Interviewer: The target is a DUF4404 family protein from Chromatiales.

Target sequence: MPTTSREEMEALLAKLRREVADAGELSASQRARIDALQAQIEDRVAAADDQHAETLREQLREHIDEFQRSHPTMTLVLGRILDHLNKMGI

Starting minibinder sequence: MSKKEKEQVDELKNKIFIEYLKLEEEKGFSKKEIAEKVEDFAKEYAKENGLSDEVFKAAMEMHNEEMANQ

Predicted structure:
Amino acid sequence: MPTTSREEMEALLAKLRREVADAGELSASQRARIDALQAQIEDRVAAADDQHAETLREQLREHIDEFQRSHPTMTLVLGRILDHLNKMGI
Amino acid sequence: MSKKEKEQVDELKNKIFIEYLKLEEEKGFSKKEIAEKVEDFAKEYAKENGLSDEVFKAAMEMHNEEMANQ
């Protein structure tokens, strides 16, 4: 059966949670920002506040740039989440 | 490769990654079994959507390279 866009985003978010849990050392500030980002993505998917969509994309790009060298798997997942949000128009 | 074909490769690559994640969460599959199931999924997706062999091969190559770099 084809996977829905919602199911696809849920799979990406589940993977992100696992990568954050398994990540090497993260500062308290980095962990807090990633936790906030995860919550914002979940809120967007669940019942979206359209007024914050561009801010969420900017935050995703910033985190991708920050972690690209140190956490390549997490960054791959963040990039896929960003691509998926763009395709959904949210 | 045309712009349309590049978009098809990107879309198939993304669908492959989603299927990979779903299989990774299921218990009882080895990495080899997941790789085989992902390729079978991609073949069926390409067939159902009229994607060329070139698109299928490019998407699989990109996926496999990403997995090797994990």
């Amino acid at each position: 059966m084809p996977t829905t866009s919602r199911e696809e985003m849920e799979a990406l978010l589940a993977k992100l949670r696992r990568e954050v849990a398994d990540a090497g050392e993260l500062s308290a500030s980095q962990r807090a920002r990633i936790d906030a980002l995860q919550a914002q993505i979940e809120d967007r998917v669940a019942a979206a506040d359209d007024q914050h969509a561009e801010t969420l994309r900017e935050q995703l790009r910033e985190h991708i740039d920050e972690f690209q060298r140190s956490h390549p798997t997490m960054t791959l997942v963040l990039g896929r989440i960003l691509d998926h949000l763009n395709k959904m128009g949210i | 490769m045309s712009k349309k074909e590049k978009e098809q490769v990107d879309e198939l690559k993304n669908k492959i990654f989603i299927e990979y994640l779903k299989l990774e969460e299921e218990k009882g599959f080895s990495k080899k079994e997941i790789a085989e199931k992902v390729e079978d999924f991609a073949k069926e997706y390409a067939k159902e959507n009229g994607l060329s062999d070139e698109v299928f091969k490019a998407a699989m190559e990109m996926h496999n390279e990403e997995m090797a770099n994990q």

Designer: All structures and binding outcomes here are computed, not measured.

Interviewer: The first trial is E24N. What does it do to binding?

Designer: Predicted binding becomes much weaker. E24, on the binder's first helix, forms a salt bridge with the target's K15. Asparagine is shorter and uncharged, so it cannot keep that pairing, and the variant has no reliable bound pose. The starting design stays.

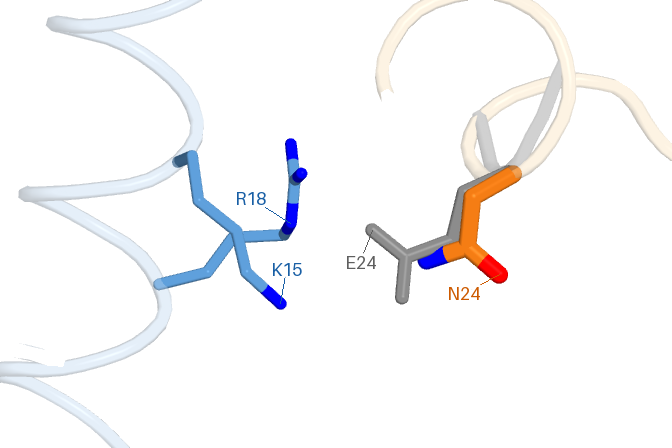
E24N overlaid on the earlier pose near target K15 and R18, with the old side chain gray, the new one orange and target residues blue. Dashes in these pictures mark polar contacts in a single prediction; the discussion ignores those that don't recur across predictions.

Interviewer: With F17M, I18Q and Q70R together, does the binder become less sticky?

Designer: Yes, far less sticky in the prediction. On the first helix, F17 rests against target L12, L76 and R80, and I18 against target E8 and L12. The binder's last residue, Q70, hydrogen-bonds to target T73. Losing a ring and putting a polar group beside a leucine could both hurt, but no convincing complex emerges, and I can't single out an edit.

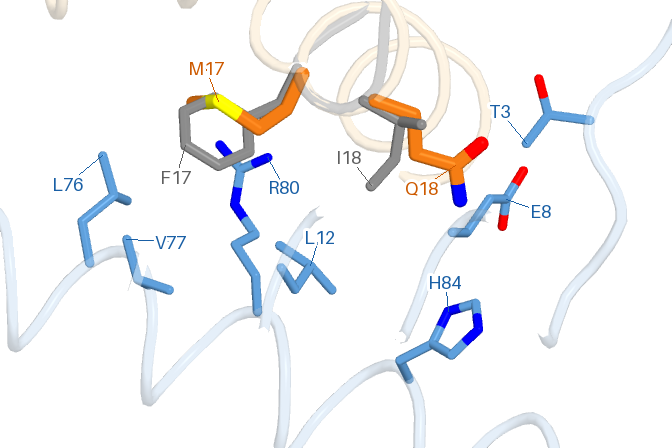
F17M and I18Q overlaid on the earlier pose, near target E8, L12, L76 and R80.

Interviewer: Is E24L worse at binding than the best design so far?

Designer: Yes, it is predicted to be far worse. Leucine has roughly glutamate's bulk but offers no charge to the target's K15, and the binder's placement becomes uncertain.

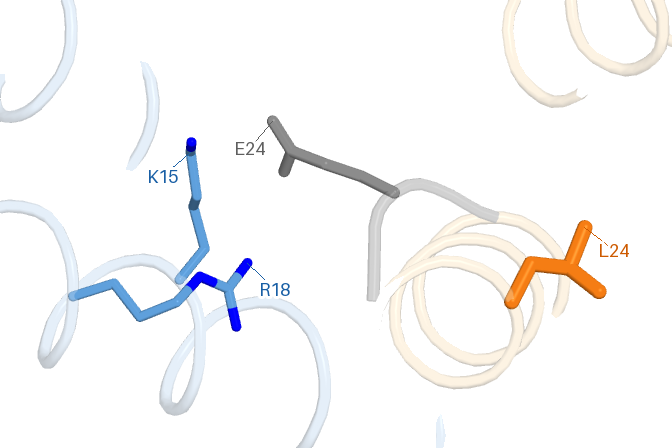
E24L overlaid on the earlier pose, beside target K15 and R18.

Interviewer: Is E24W bad news for binding?

Designer: Yes, computed binding suffers badly. Tryptophan can in principle lie against a lysine or arginine, but no dependable pose appears when it replaces the salt bridge to target K15.

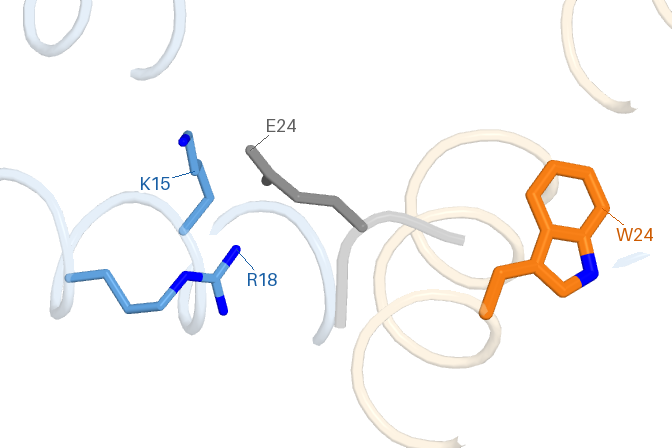
E24W overlaid on the earlier pose, beside target K15 and R18.

Interviewer: What consequence does E24H have?

Designer: Modelled binding becomes much weaker, again without a settled pose. Histidine can hydrogen-bond, but it is normally neutral or positive. Since amide, aliphatic and aromatic replacements all fare poorly, I infer that the negative charge facing target K15 is what matters. E24 stays.

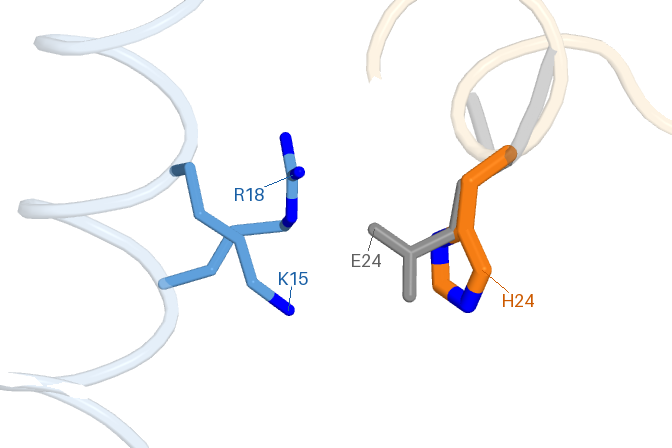
E24H overlaid on the earlier pose, beside target K15 and R18.

Interviewer: Do F17Y, E19A and K22T make the binder less sticky?

Designer: No, it is predicted to become stickier. All three are on the first helix. Y17 keeps the phenylalanine's contacts with target L12, L76 and R80. E19 has no lasting partner, whereas A19 touches the target's M1. K22 hydrogen-bonds to target T3, while T22 nestles against M1 and P2 instead, and the binder's I18 now reaches P2 too.

Smaller, uncharged side chains may let the target's nonpolar N-terminal residues settle against the helix, though the edits share the credit. This becomes the best design so far, and all three carry forward.

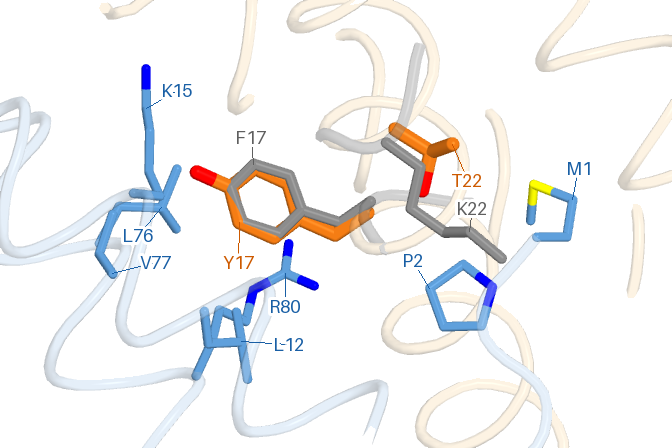
F17Y and K22T with target M1, P2, L12, L76 and R80.

Interviewer: Is the variant with K15R, E66S and Q70M a worse binder than that?

Designer: Yes, far worse by prediction. The binder's K15 pairs with target E8. E66, on its third helix, pairs with target R80 and touches L76, while its Q70 hydrogen-bonds to target T73. Arginine keeps the positive charge, but serine cannot form a salt bridge and methionine lacks glutamine's amide. Those losses are plausible causes, but the variant has no trustworthy pose to examine.

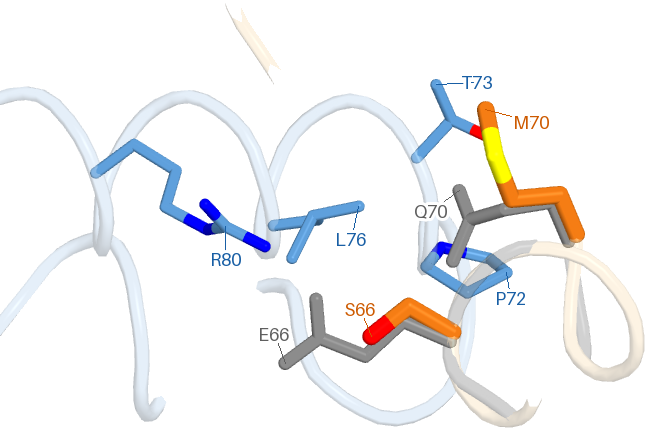
Q70M and E66S overlaid on the earlier pose, near target T73, L76 and R80.

Interviewer: Are D10Y, K13V and M67L bad news?

Designer: Yes, predicted binding suffers. On the first helix, D10 sits near the target's similarly charged D83, and Y10 replaces that repulsion with a hydrogen bond and packing. K13 lies along target R80 despite their shared charge, with a hydrogen bond involving the backbone, whereas V13 only grazes it. On the third helix, L67 loses methionine's faint contact with target L76. The lost contacts may outweigh the gain, so removing like charges is no guarantee of improvement.

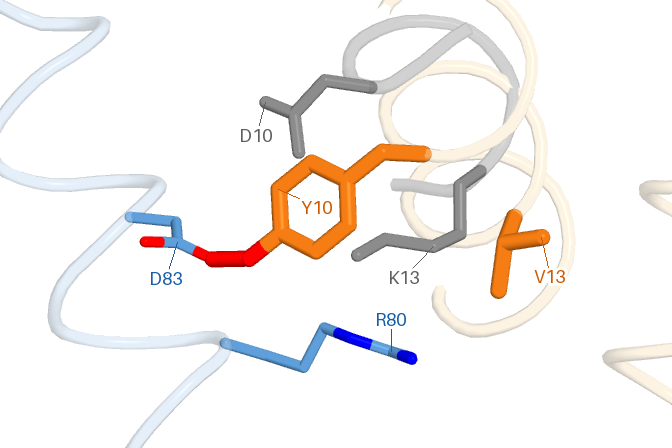
D10Y and K13V with target R80 and D83.

Interviewer: What happens to binding with E11M, E24L and F41W?

Designer: It is expected to become much weaker, and the binder finds no clear position. Its E11 normally pairs with target K87, and its E24 now pairs with both K15 and R18 of the target. Nonpolar replacements remove those bridges, while tryptophan enlarges F41, a second-helix residue touching target M1. E24L is damaging alone in the starting design, so it could account for this without the others.

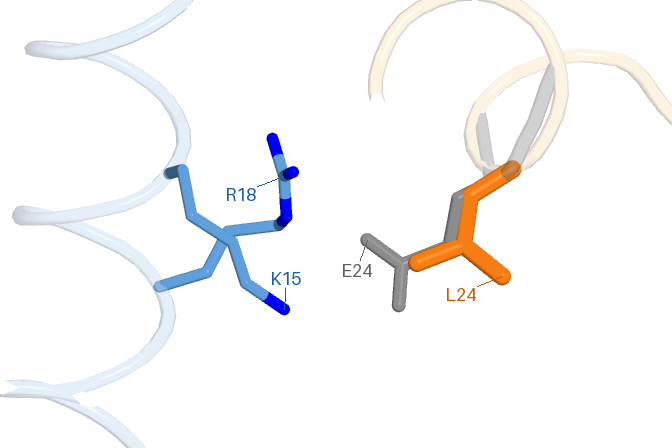
E24L overlaid on the earlier pose, beside target K15 and R18.

Interviewer: Does A42G make the binder less sticky?

Designer: No, it is about equally sticky in the model. This second-helix position has no persistent contact with the target as either alanine or glycine. Glycine tends to destabilize helices, but no clear cost shows here. A42 stays.

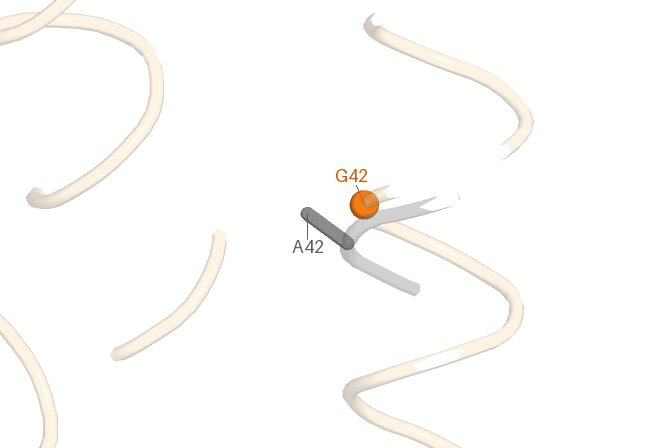
A42G, with no target residue close enough to be drawn.

Interviewer: Is the combination of K13Q, L21F and F41L worse than the best design so far?

Designer: Yes, it is predicted to be worse. Q13 still touches target R80 but loses the backbone hydrogen bond, and L41 still meets target M1. On the first helix, L21 sits against target L12 and K15, and F21 adds A11.

Elsewhere, the binder's Y17 trades target L12 for V77, its N14 loses a hydrogen bond to target R80, and its E24 loses the bridge to target R18. The larger ring at 21 may shift the helix, although the other edits could contribute.

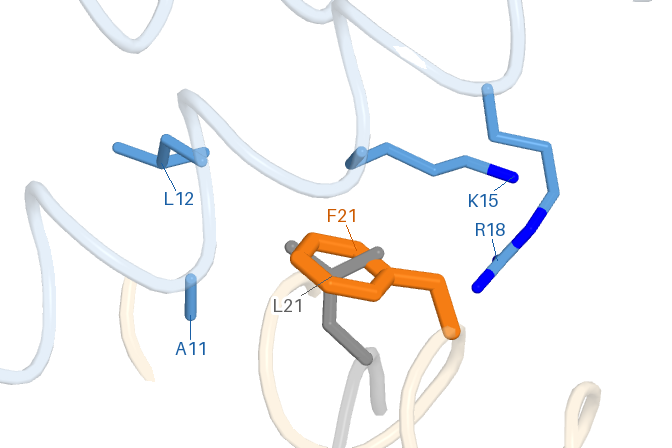
L21F with target A11, L12, K15 and R18.

Interviewer: Is L21Q on its own bad news?

Designer: Yes, modelled binding suffers severely, with no credible pose. Leucine covers target L12 and the side of K15, whose long stem is hydrocarbon. A polar amide probably pays to shed water there and gets little in return.

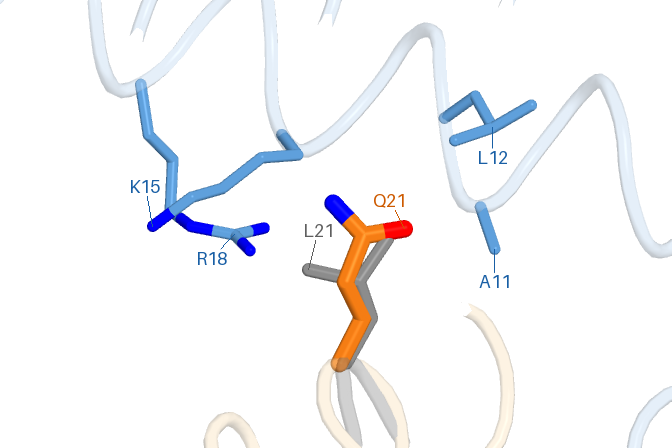
L21Q overlaid on the earlier pose, near target A11, L12, K15 and R18.

Interviewer: And what effect does L21V have?

Designer: Predicted binding becomes stronger. Valine gives up leucine's contact with target L12, keeps K15, picks up A11 and makes a backbone hydrogen bond with R18. I infer that a compact nonpolar side chain lets the helices fit more snugly. V21 is carried forward in the best design so far.

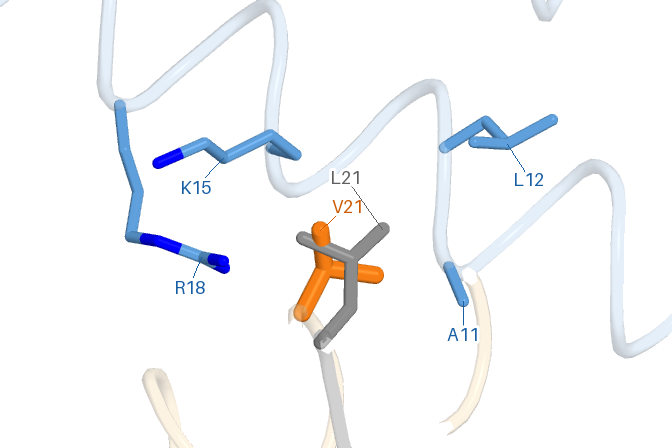
L21V with target A11, L12, K15 and R18.

Interviewer: With K15I, does the binder lose stickiness?

Designer: Yes, it is computed to be far less sticky. The binder's K15, on the first helix, forms a salt bridge with the target's E8. Isoleucine leaves that acid without its partner, which probably explains why no firm pose is found.

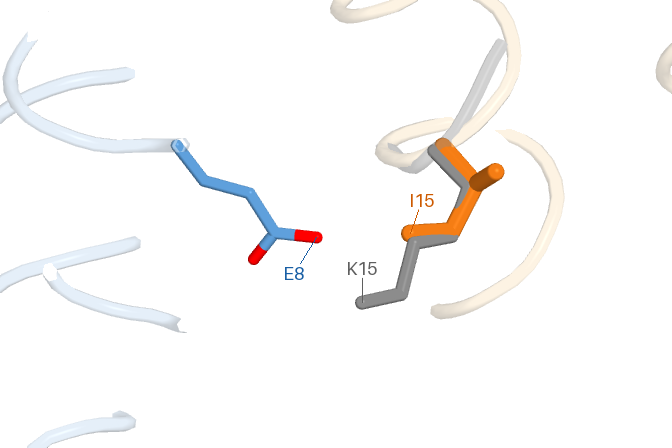
K15I overlaid on the earlier pose, beside target E8.

Interviewer: Is Q70K worse at binding than the best design so far?

Designer: Yes, the prediction is worse. At the binder's tail, Q70 now leans on target T73 and L76, while lysine keeps only T73. A charged tip may suit that partly nonpolar surface less well than a neutral amide. Q70 stays.

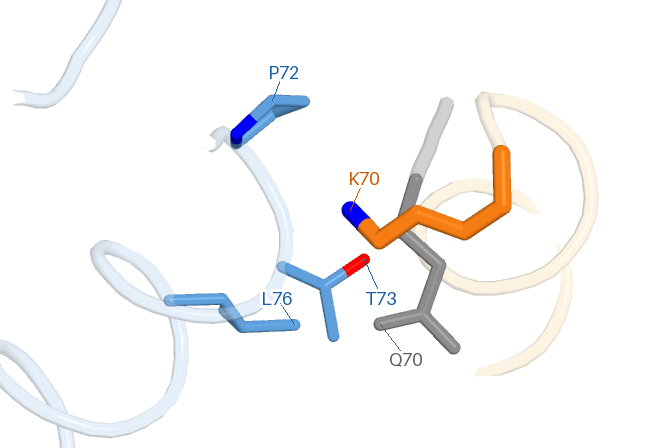
Q70K with target P72, T73 and L76.

Interviewer: Do E11Y, V21W and Q70Y spell trouble for binding?

Designer: Yes, predicted binding falls sharply, and the complex is poorly defined. Y11 cannot keep the salt bridge to target K87, and Y70 puts a ring where glutamine meets target T73 and L76. W21 brings the largest side chain to the spot where valine fits against target A11 and K15. Crowding there is plausible, but I can't separate the three effects.

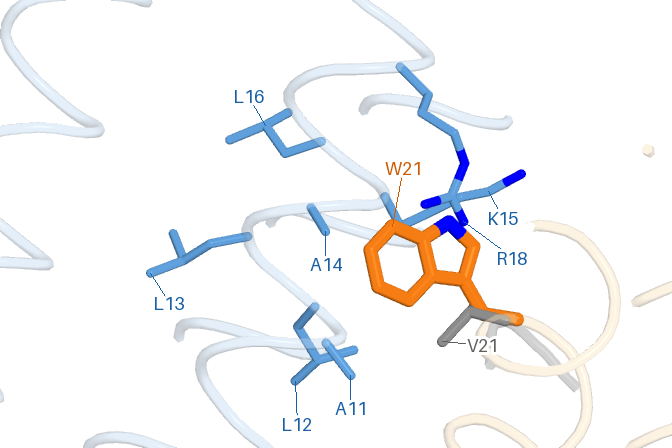
V21W overlaid on the earlier pose, near target A11, L12, K15 and R18.

Interviewer: What consequence does the reversal Y17F have?

Designer: Essentially none; predicted binding is about unchanged. Both rings lie against target L12, L76 and R80, and phenylalanine also touches V77. The hydroxyl seems dispensable, which suggests that the earlier gain from F17Y, E19A and K22T owes more to the latter two. Y17 is retained.

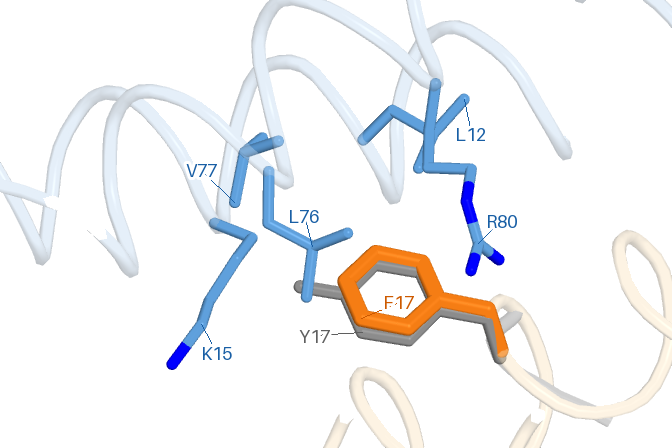
Y17F with target L12, L76, V77 and R80.

Interviewer: Does E66D make the binder less sticky?

Designer: No, the model has it becoming stickier. Aspartate keeps the third helix's salt bridge to target R80 and adds packing against L76, although the binder's D10 loses a bridge to target K87. The shorter acid may draw this helix closer, but glutamate also touches L76 in an earlier design, so the contacts don't fully explain the gain. D66 joins the best design so far.

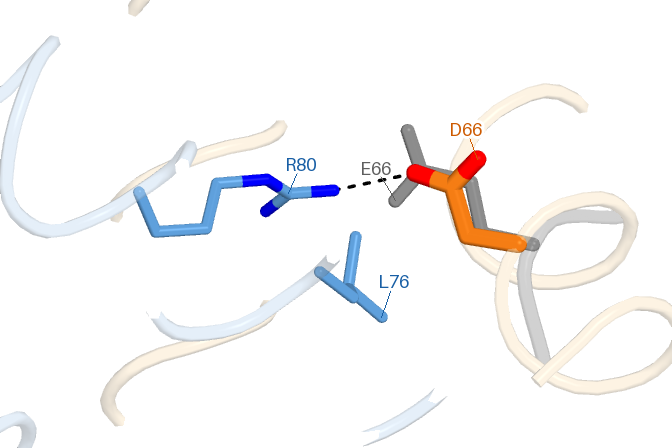
E66D with target L76 and R80.

Interviewer: Is I18S a worse binder than that design?

Designer: Yes, it is predicted to be far worse, with no stable placement. The binder's I18 fills the space among target P2, E8 and L12. Small, polar serine probably leaves that space unfilled, so I18 stays.

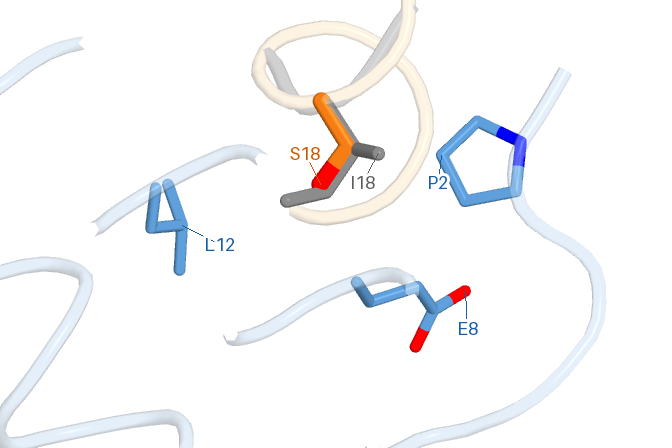
I18S overlaid on the earlier pose, near target P2, E8 and L12.

Interviewer: Which design is best overall?

Designer: The one carrying F17Y, E19A, L21V, K22T and E66D. Its modelled interface is confident, and it is predicted to bind far better than the starting design.

Final sequence: MSKKEKEQVDELKNKIYIAYVTLEEEKGFSKKEIAEKVEDFAKEYAKENGLSDEVFKAAMEMHNEDMANQ

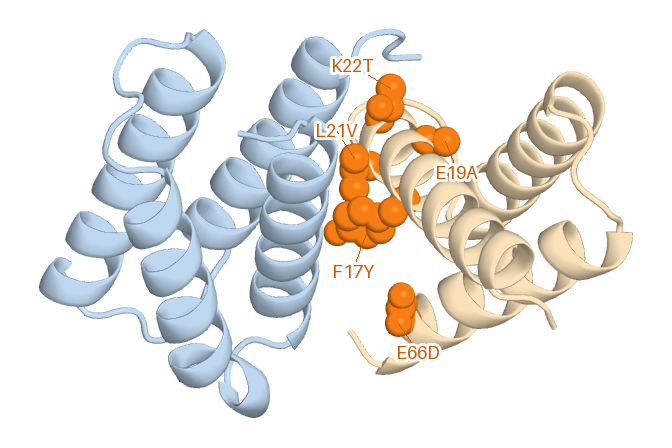
The final complex, with the target pale blue, the binder pale orange and side chains that differ from the start as orange spheres.

Interviewer: So what does this target want from a binder?

Designer: The predictions favor a nonpolar center on the binder's first helix. That means either aromatic ring, F or Y, at 17 against target L12, L76, V77 and R80, isoleucine at 18 against target P2, E8 and L12, and compact valine at 21 against target A11 and K15. The binder's small A19 and T22, along with L23, accommodate the target's N-terminus, though neither edit is tested alone.

Around that center, they favor complementary charges: binder E24 for target K15 and R18, binder K15 for target E8, and the short acid D66 for target R80. The binder's E11 and E25 also pair with target K87 and R18 respectively, but their individual worth is untested. At the tail, glutamine beside target T73 is preferred to lysine.

The predictions argue against removing the charge at binder positions 24 or 15, and against polar side chains at 18 or 21. Large rings at 21 also look unfavorable, though that evidence comes only from combined edits.